# Mutating a minibinder against a yeast polyphosphatase

The target was a polyphosphatase from Saccharomycetales, or possibly one domain of it.

Target sequence: MEQSQNYNNPNLPVKSQTAREGRENQRYNSETGARIVAGCMCLNETKDKIIMISSSKHKNRWIVPKGGNELDESELETAVRETWEEAGVEGIIIKKLPVVLDSRGSQAPVIKGEFDPDVATPKSEFHFFELQVDQLSTSWPEMKKRQRRWCTYSEAKHELLKSKRPELVDALNMSSILKDTIDDENPKQDNY

Starting binder sequence: SLKKFSPKYKRAVGYLKTLVIEHPKKLTKERKKRLVKGFKKPLKSNSPDAKAFREFAKEFLED

Predicted structure:
Amino acid sequence: MEQSQNYNNPNLPVKSQTAREGRENQRYNSETGARIVAGCMCLNETKDKIIMISSSKHKNRWIVPKGGNELDESELETAVRETWEEAGVEGIIIKKLPVVLDSRGSQAPVIKGEFDPDVATPKSEFHFFELQVDQLSTSWPEMKKRQRRWCTYSEAKHELLKSKRPELVDALNMSSILKDTIDDENPKQDNY
Amino acid sequence: SLKKFSPKYKRAVGYLKTLVIEHPKKLTKERKKRLVKGFKKPLKSNSPDAKAFREFAKEFLED
């Protein structure tokens, strides 16, 4: 029921107990120079909760599993591998979400100002898949440097906005997650 | 190899690798000239990172 995840793609990575090292073959968008990042919005079966992980860099920030797409992997392969490595999550891929763009910080890719100095390009582009969680492992590659928890929509939105990641809120909103009633009970905050 | 590059050169090297490996037909003479212009500062710098970048880029970006 049960085993449809990853079995229809012969190139999906094998589950490992160690994180893959070396990001020397990172894929970039050939037109914009944006770093291509893939990950999963990992929802429970009832779709009212999402898995979040703590940032390894900023331990008080909560994000979703994601990482750089490498030239030897498809975006789906990267998304599944990063979800396992960072969150210890396995499940069934439901759909691919529309791409969202990260333009935080530096406006320019390494070549922006030298090709066309008036054109801004995004820092990264995010290719998320919605995943229905089947299993939460108790032993996974990054378990010692990341915490993992279930969050409601409102909790996830709050954490992503606190981390200044509105593009990840956009990706969350494109998922099947059901919104809880907390946002509907605070309309004045939504009027800004 | 790429581990020796600072973050600012890792993006440049990664982008060039993507073009060479997955999009070689997009590497026209006109595109290469724009890339050389875009890497002007790294290509003329004397830092160890810039020297390593020039070695990598030389086979790909003609002067």

All structures and outcomes below were predicted by a model rather than measured, and real binding may differ.

1. The first design carried E22->N. In helix 1 of the binder, E22 had formed a salt bridge with target R27 and rested against target L71. Computed binding went down, and the starting sequence remained the current lead. The mutant could not be placed reliably on the target, probably because the shorter, neutral asparagine could not replace the charge pair.

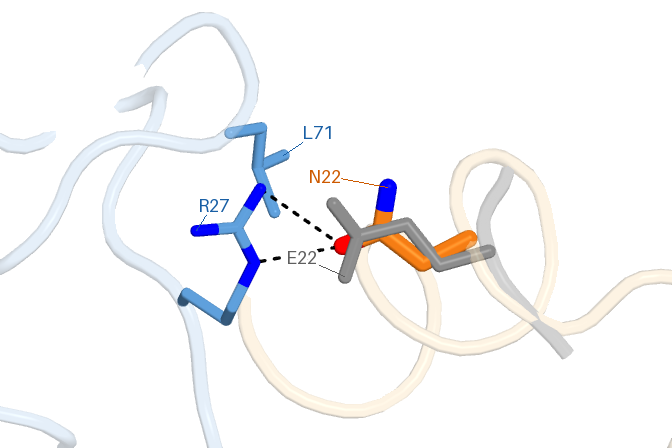
E22->N, with the old side chain in gray, the new one in orange, and target R27 and L71 in blue. These views use one predicted model apiece and draw its polar contacts as dashes; the text goes by what most predictions agree on, which may be fewer bonds.

2. L2->K/P42->F changed a loop leucine that touched target E24 and a helix 2 proline with no stable target contact. Computed binding went up, making this the current lead. K2 had no lasting partner, while F42 met target P117. The binder shifted: its Y15, L35 and F39 left target I111, and F39 reached target F115. The new hydrophobic contacts may have helped, though neither mutation was tested alone.

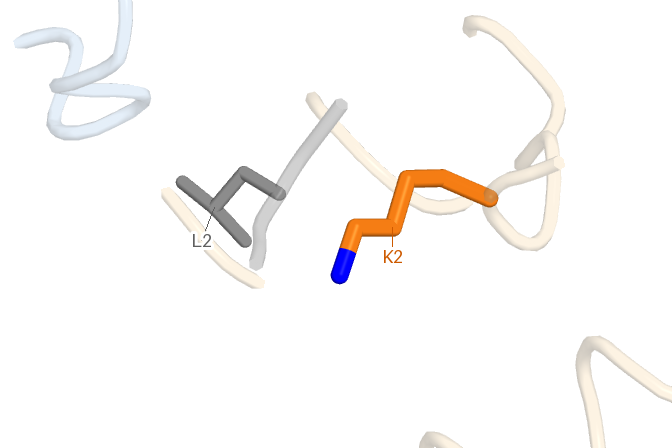
L2->K, with the old binder overlaid on the new pose and no target residue close enough to draw.

3. In K10->F/F42->Q, the helix 1 lysine had only grazed target Y28, and F42 had lain against target P117. The pair was expected to enhance affinity and was carried forward. F10 settled against target R23 and E24, Q42 held no stable contact, and binder R31 and R34 gained salt bridges to target E114. Ring packing along the target's side chains and the added charge pairs plausibly outweighed the loss of F42.

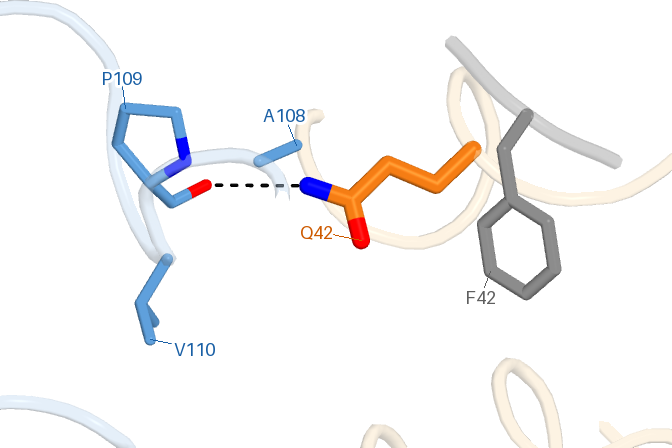
F42->Q near target A108, P109 and V110, with the old binder overlaid on the new pose.

4. Next came Y15->M/Q42->H. Y15, in helix 1, had touched target Y28, S30 and G33 and hydrogen-bonded to the S30 backbone, while Q42 had no regular partner. Computed binding fell. M15 contacted target Y28, G33 and F115 but not S30, and H42 only brushed target P117. Losing the tyrosine's hydrogen bond was one likely cost.

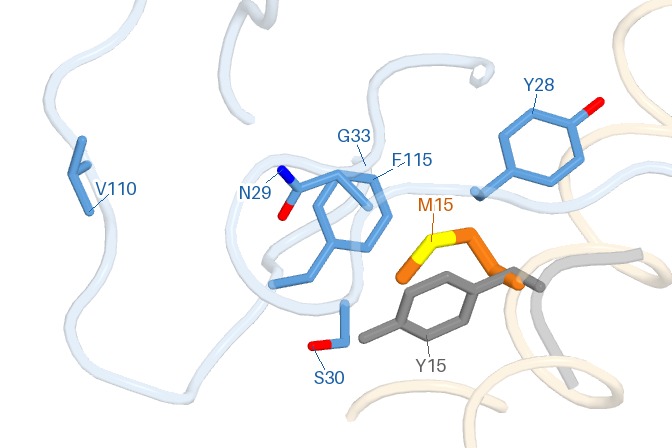
Y15->M among target Y28, N29, S30, G33, V110 and F115.

5. L19->E replaced a helix 1 leucine that sat against target S30. Computed binding dropped sharply, and no dependable pose emerged. A carboxylate was probably costly to bury where a nonpolar side chain had fitted, and nearby target E31 may have repelled it.

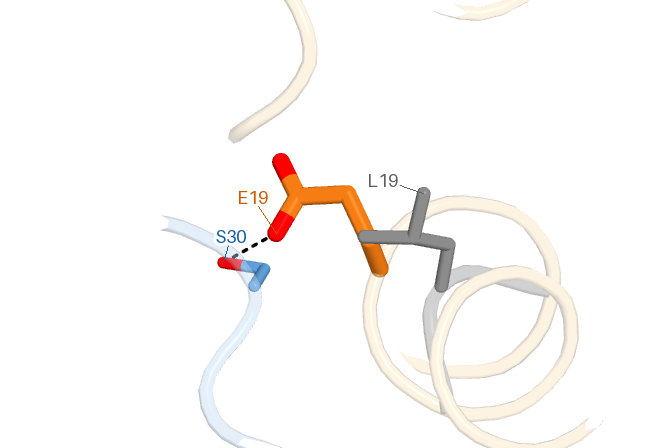
L19->E beside target S30.

6. R11->W/Y15->Q altered neighboring turns of helix 1. R11 had met target Y28 through packing and a backbone hydrogen bond, and Y15 had contacted target Y28, S30 and G33. The design was expected to reduce affinity greatly. W11 spread across target Y28, F115, P117 and P122, while Q15 touched Y28 and F115 and hydrogen-bonded to the target G33 backbone. Binder positions 15 and 19 both lost target S30, which the tryptophan's broad contact apparently did not offset.

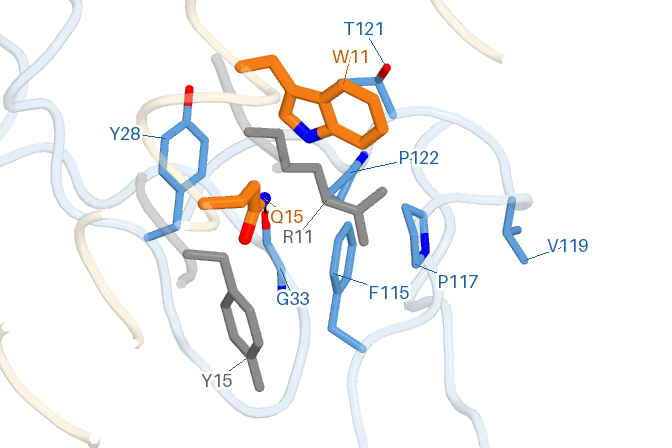
R11->W/Y15->Q with target residues including Y28, G33, F115, P117 and P122.

7. R11->P/E22->F removed the arginine on target Y28 and the glutamate that paired with target R27 and touched L71. Computed binding went down steeply. In a shifted pose, P11 met target A108, F22 lay against R27 and L71 without a salt bridge, and binder Y15 traded target S30 and G33 for I111 and E114. Proline may have distorted helix 1, compounding the lost charge pair.

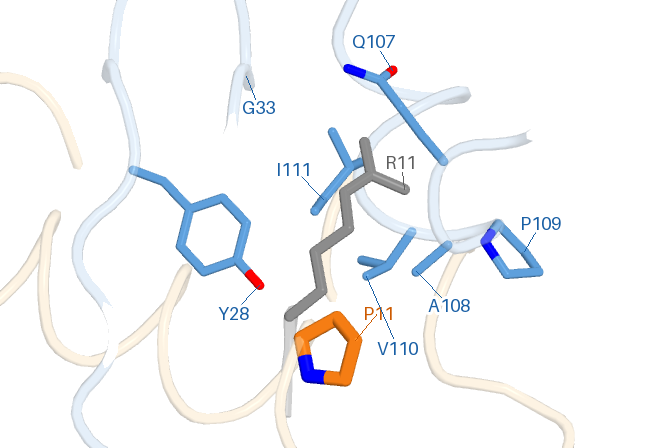
R11->P with target residues including Y28, G33, A108 and I111.

8. Both mutations in R31->F/F39->L lay in helix 2, where R31 had formed a salt bridge with target E114 and F39 had no persistent contact in the current lead. Predicted affinity declined. F31 merely skimmed target E114 and F115, L39 found no partner, and binder K26 touched target S30 without its former hydrogen bond. The missing positive charge at position 31 was a likely cause.

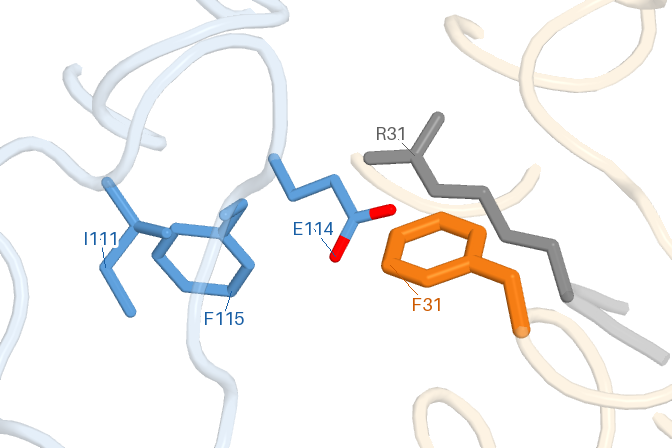
R31->F near target I111, E114 and F115.

9. K2->H/F5->Y changed the binder's N-terminal loop. In the current lead, K2 had a salt bridge to target E21, and F5 had no stable contact. Computed binding was essentially unchanged, and the mutations were not kept. Neither new residue engaged the target, suggesting that this salt bridge contributed little.

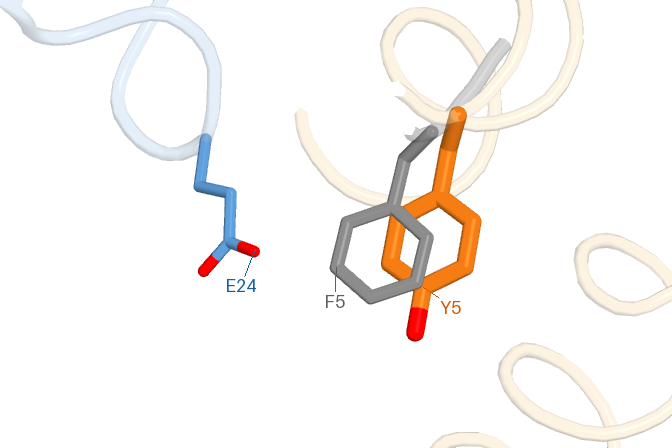
F5->Y near target E24.

10. D49->E lengthened a helix 3 side chain that had no regular contact with the target. Computed binding rose, and this design became the current lead. E49 also stayed off the target, although binder R11 gained a contact with target P122. Glutamate generally suits helices better than aspartate and may have steadied the fold, but the contacts gave no clear explanation.

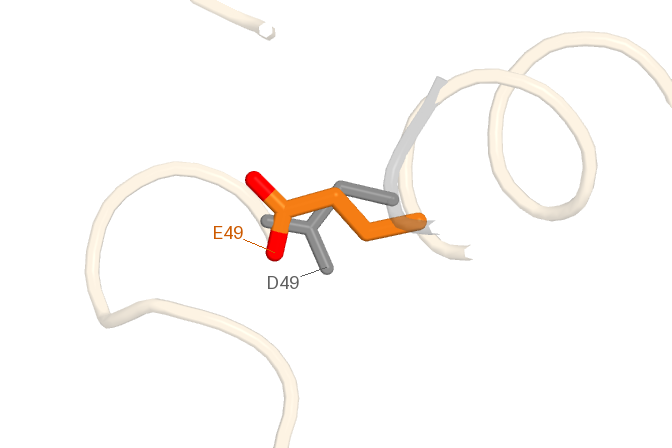
D49->E, with the old binder overlaid on the new pose and no target residue within drawing range.

11. S45->A removed a hydroxyl from a binder loop residue with no lasting target partner. Expected affinity stayed about level, so the current lead stood. A45 likewise made no stable contact. Binder R11 lost target P122, which argued against that contact explaining the previous gain.

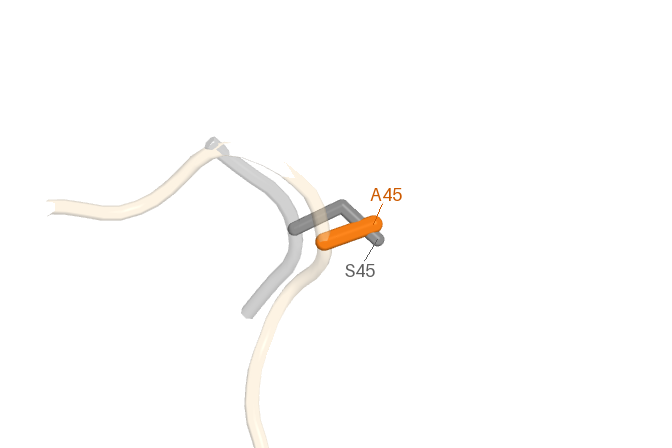
S45->A, with no target residue near enough to show.

12. K2->D/Y15->D put aspartates in place of K2, now without a partner, and Y15, which touched target Y28, S30, G33 and F115 and bonded to the S30 backbone. A large fall in computed binding followed, with no reliable placement of the binder. Aspartate was probably too short and too charged for the tyrosine's site, though its effect could not be separated from that of D2.

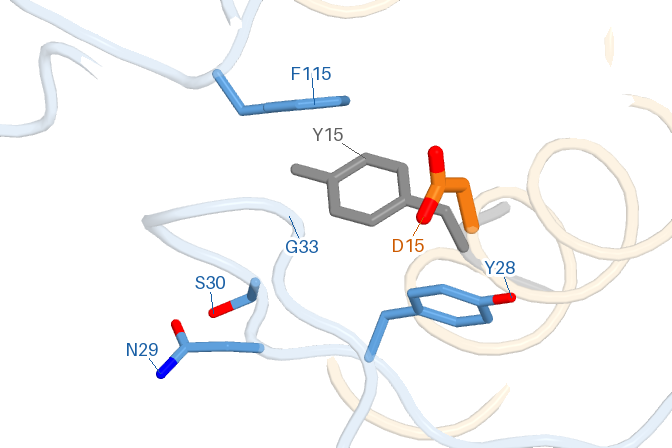
Y15->D overlaid on the earlier design's pose, with target Y28, N29, S30, G33 and F115.

13. In Y9->F/R11->V, the helix 1 tyrosine had touched and hydrogen-bonded to target E24, and R11 had leaned on target Y28 and P122. These mutations were expected to reduce affinity. F9 lost E24, whereas V11 kept both partners and added target F115. Binder K8 gained a salt bridge to target D118, but binder R31 and L35 lost target E114 and P117, respectively. Those losses and the missing Y9 hydroxyl may each have contributed.

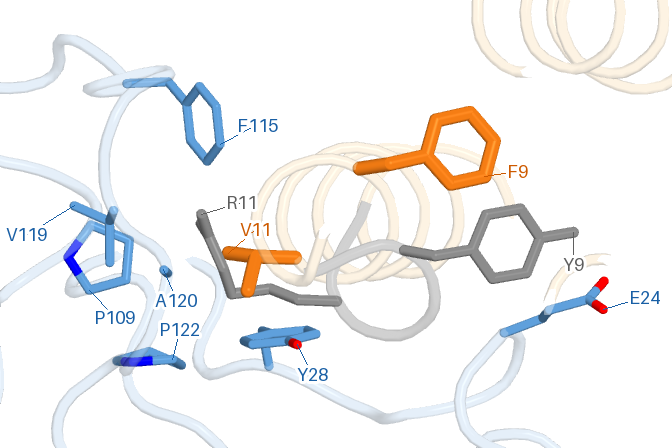
Y9->F/R11->V with target residues including E24, Y28, F115 and P122.

14. K25->E reversed the charge of a binder loop residue that did not consistently reach the target. Computed binding hardly moved, and the mutation was set aside. E25 remained unengaged. Packing was lost between binder R11, R31 and F39 and target P122, E114 and F115, respectively, so those contacts seemed dispensable.

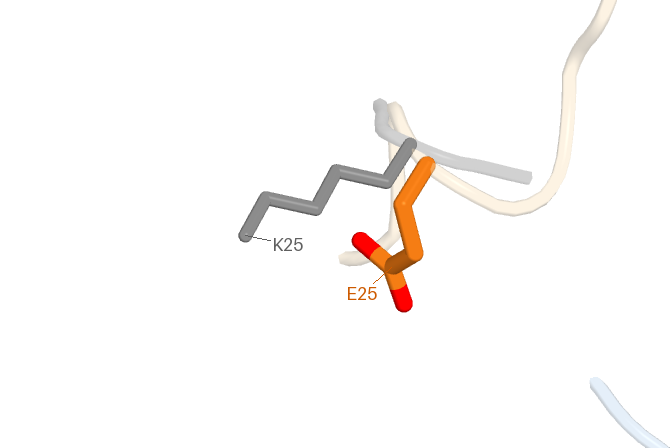
K25->E, with no target residue close enough to appear.

15. E22->V/R34->H replaced two salt-bridging residues, E22 opposite target R27 and R34, in helix 2, opposite target E114. Computed binding went far down. Neither replacement held a target contact, and binder K26 lost its bonds to target S30 and E31. New contacts from binder I21 to target L71 and a hydrogen bond from binder H23 to S30 apparently could not make up for the lost charge pairs.

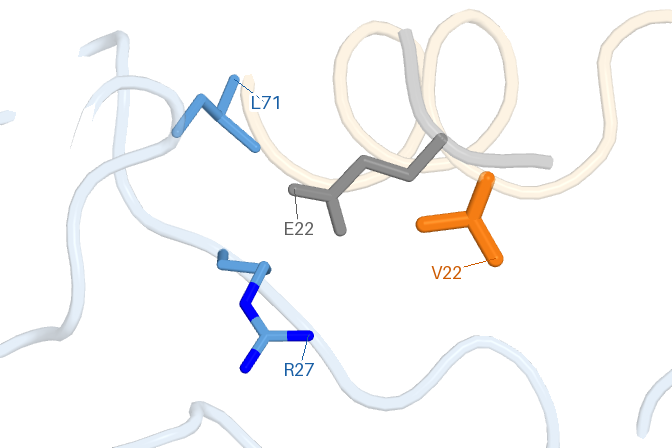
E22->V beside target R27 and L71.

16. R31->E reversed the charge of the helix 2 arginine paired with target E114. The expected effect was reduced affinity. E31 of the binder found no partner, probably because E114 repelled it. Binder K26 also lost its hydrogen bond to target S30, and binder K41 its salt bridge to target D118.

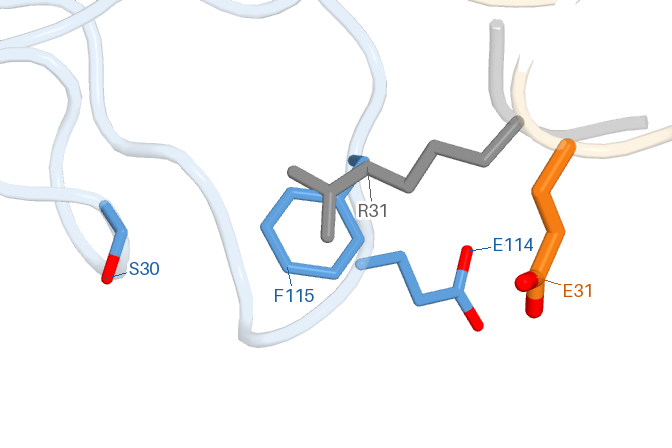
R31->E with target S30, E114 and F115.

17. K2->E/H23->Q changed two loop residues, the unengaged K2 and H23, which rested on target S30. Computed binding decreased. Q23 kept that contact and added a hydrogen bond, while E2 stayed free. The pose shifted, however, and binder R11, Y15 and E22 lost packing against target P122, F115 and R27, respectively. This rearrangement may have cost more than the new bond supplied.

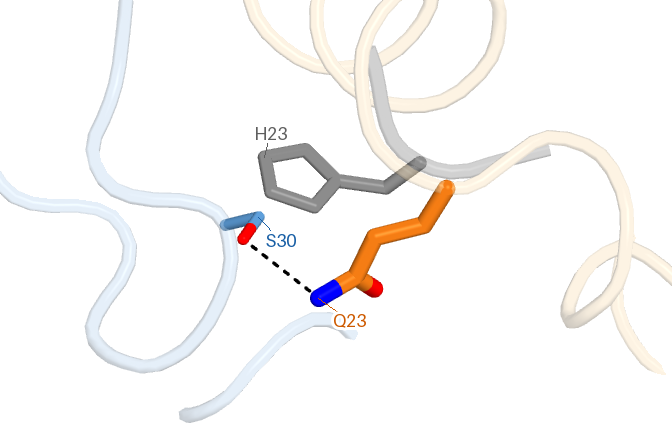
H23->Q beside target S30.

18. F5->W/E22->A enlarged a loop residue that grazed target R23 and shortened the glutamate paired with target R27. Affinity was expected to be much reduced. W5 still only grazed R23, A22 made no stable contact, and binder K26 lost its bonds to target S30 and E31. The resemblance to design 15 pointed to the loss of E22 as the likelier cause.

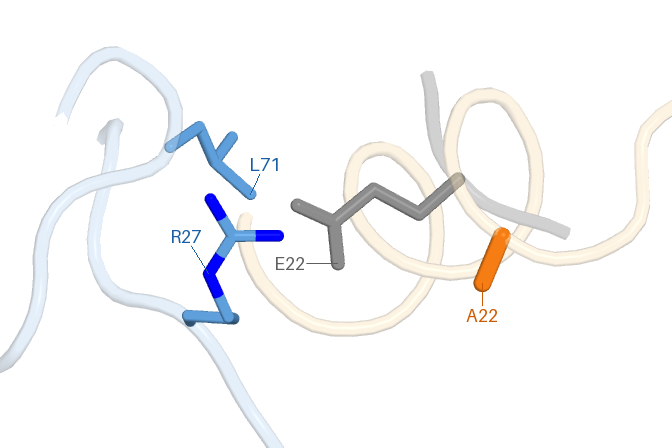
E22->A near target R27 and L71.

Design 10 was the best overall, carrying L2->K/K10->F/P42->Q/D49->E relative to the start. Its computed binding was far above that of the starting binder, and its interface was predicted with confidence.

Final sequence: SKKKFSPKYFRAVGYLKTLVIEHPKKLTKERKKRLVKGFKKQLKSNSPEAKAFREFAKEFLED

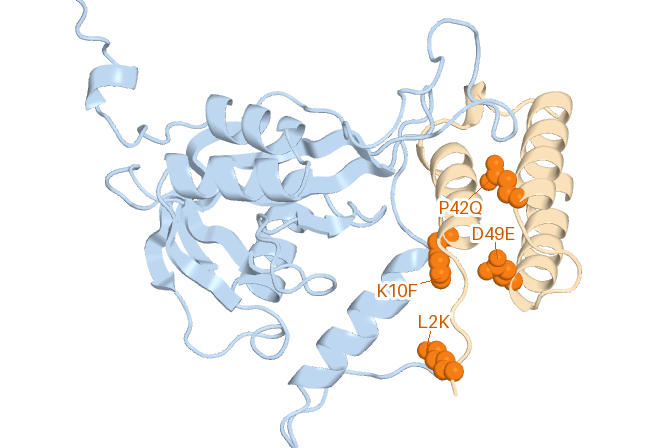
The final complex, with the target in pale blue, the binder in pale orange, and side chains that differ from the start as orange spheres.

The predictions favored a binder whose helix 1 lay along target residues 23 to 33. Aromatic Y9 and F10 covered target E24, with Y9 supplying a hydrogen bond and F10 also reaching target R23. Binder R11 lay on target Y28, while K17 and T18 hydrogen-bonded to target N25 and the Y28 backbone. The clearest preferences were for a tyrosine at 15 that could both pack and bond to the target S30 backbone, leucine over glutamate at 19, and glutamate at 22 facing target R27. In the following loop, H23 and K26 held target S30, and K26 paired with target E31.

On helix 2, the predictions favored positive side chains at 31 and 34 opposite target E114, with K41 opposite target D118. Hydrophobic L35 and F39 covered the target's F115 and P117 patch, and in the final model Q42 bonded to the P117 backbone. Away from the interface, glutamate was preferred to aspartate at 49. The predictions argued against acidic residues at binder positions 15, 19 and 31 and against giving up E22. Every design that replaced R11 or Y15 also lowered computed binding, although neither was mutated alone.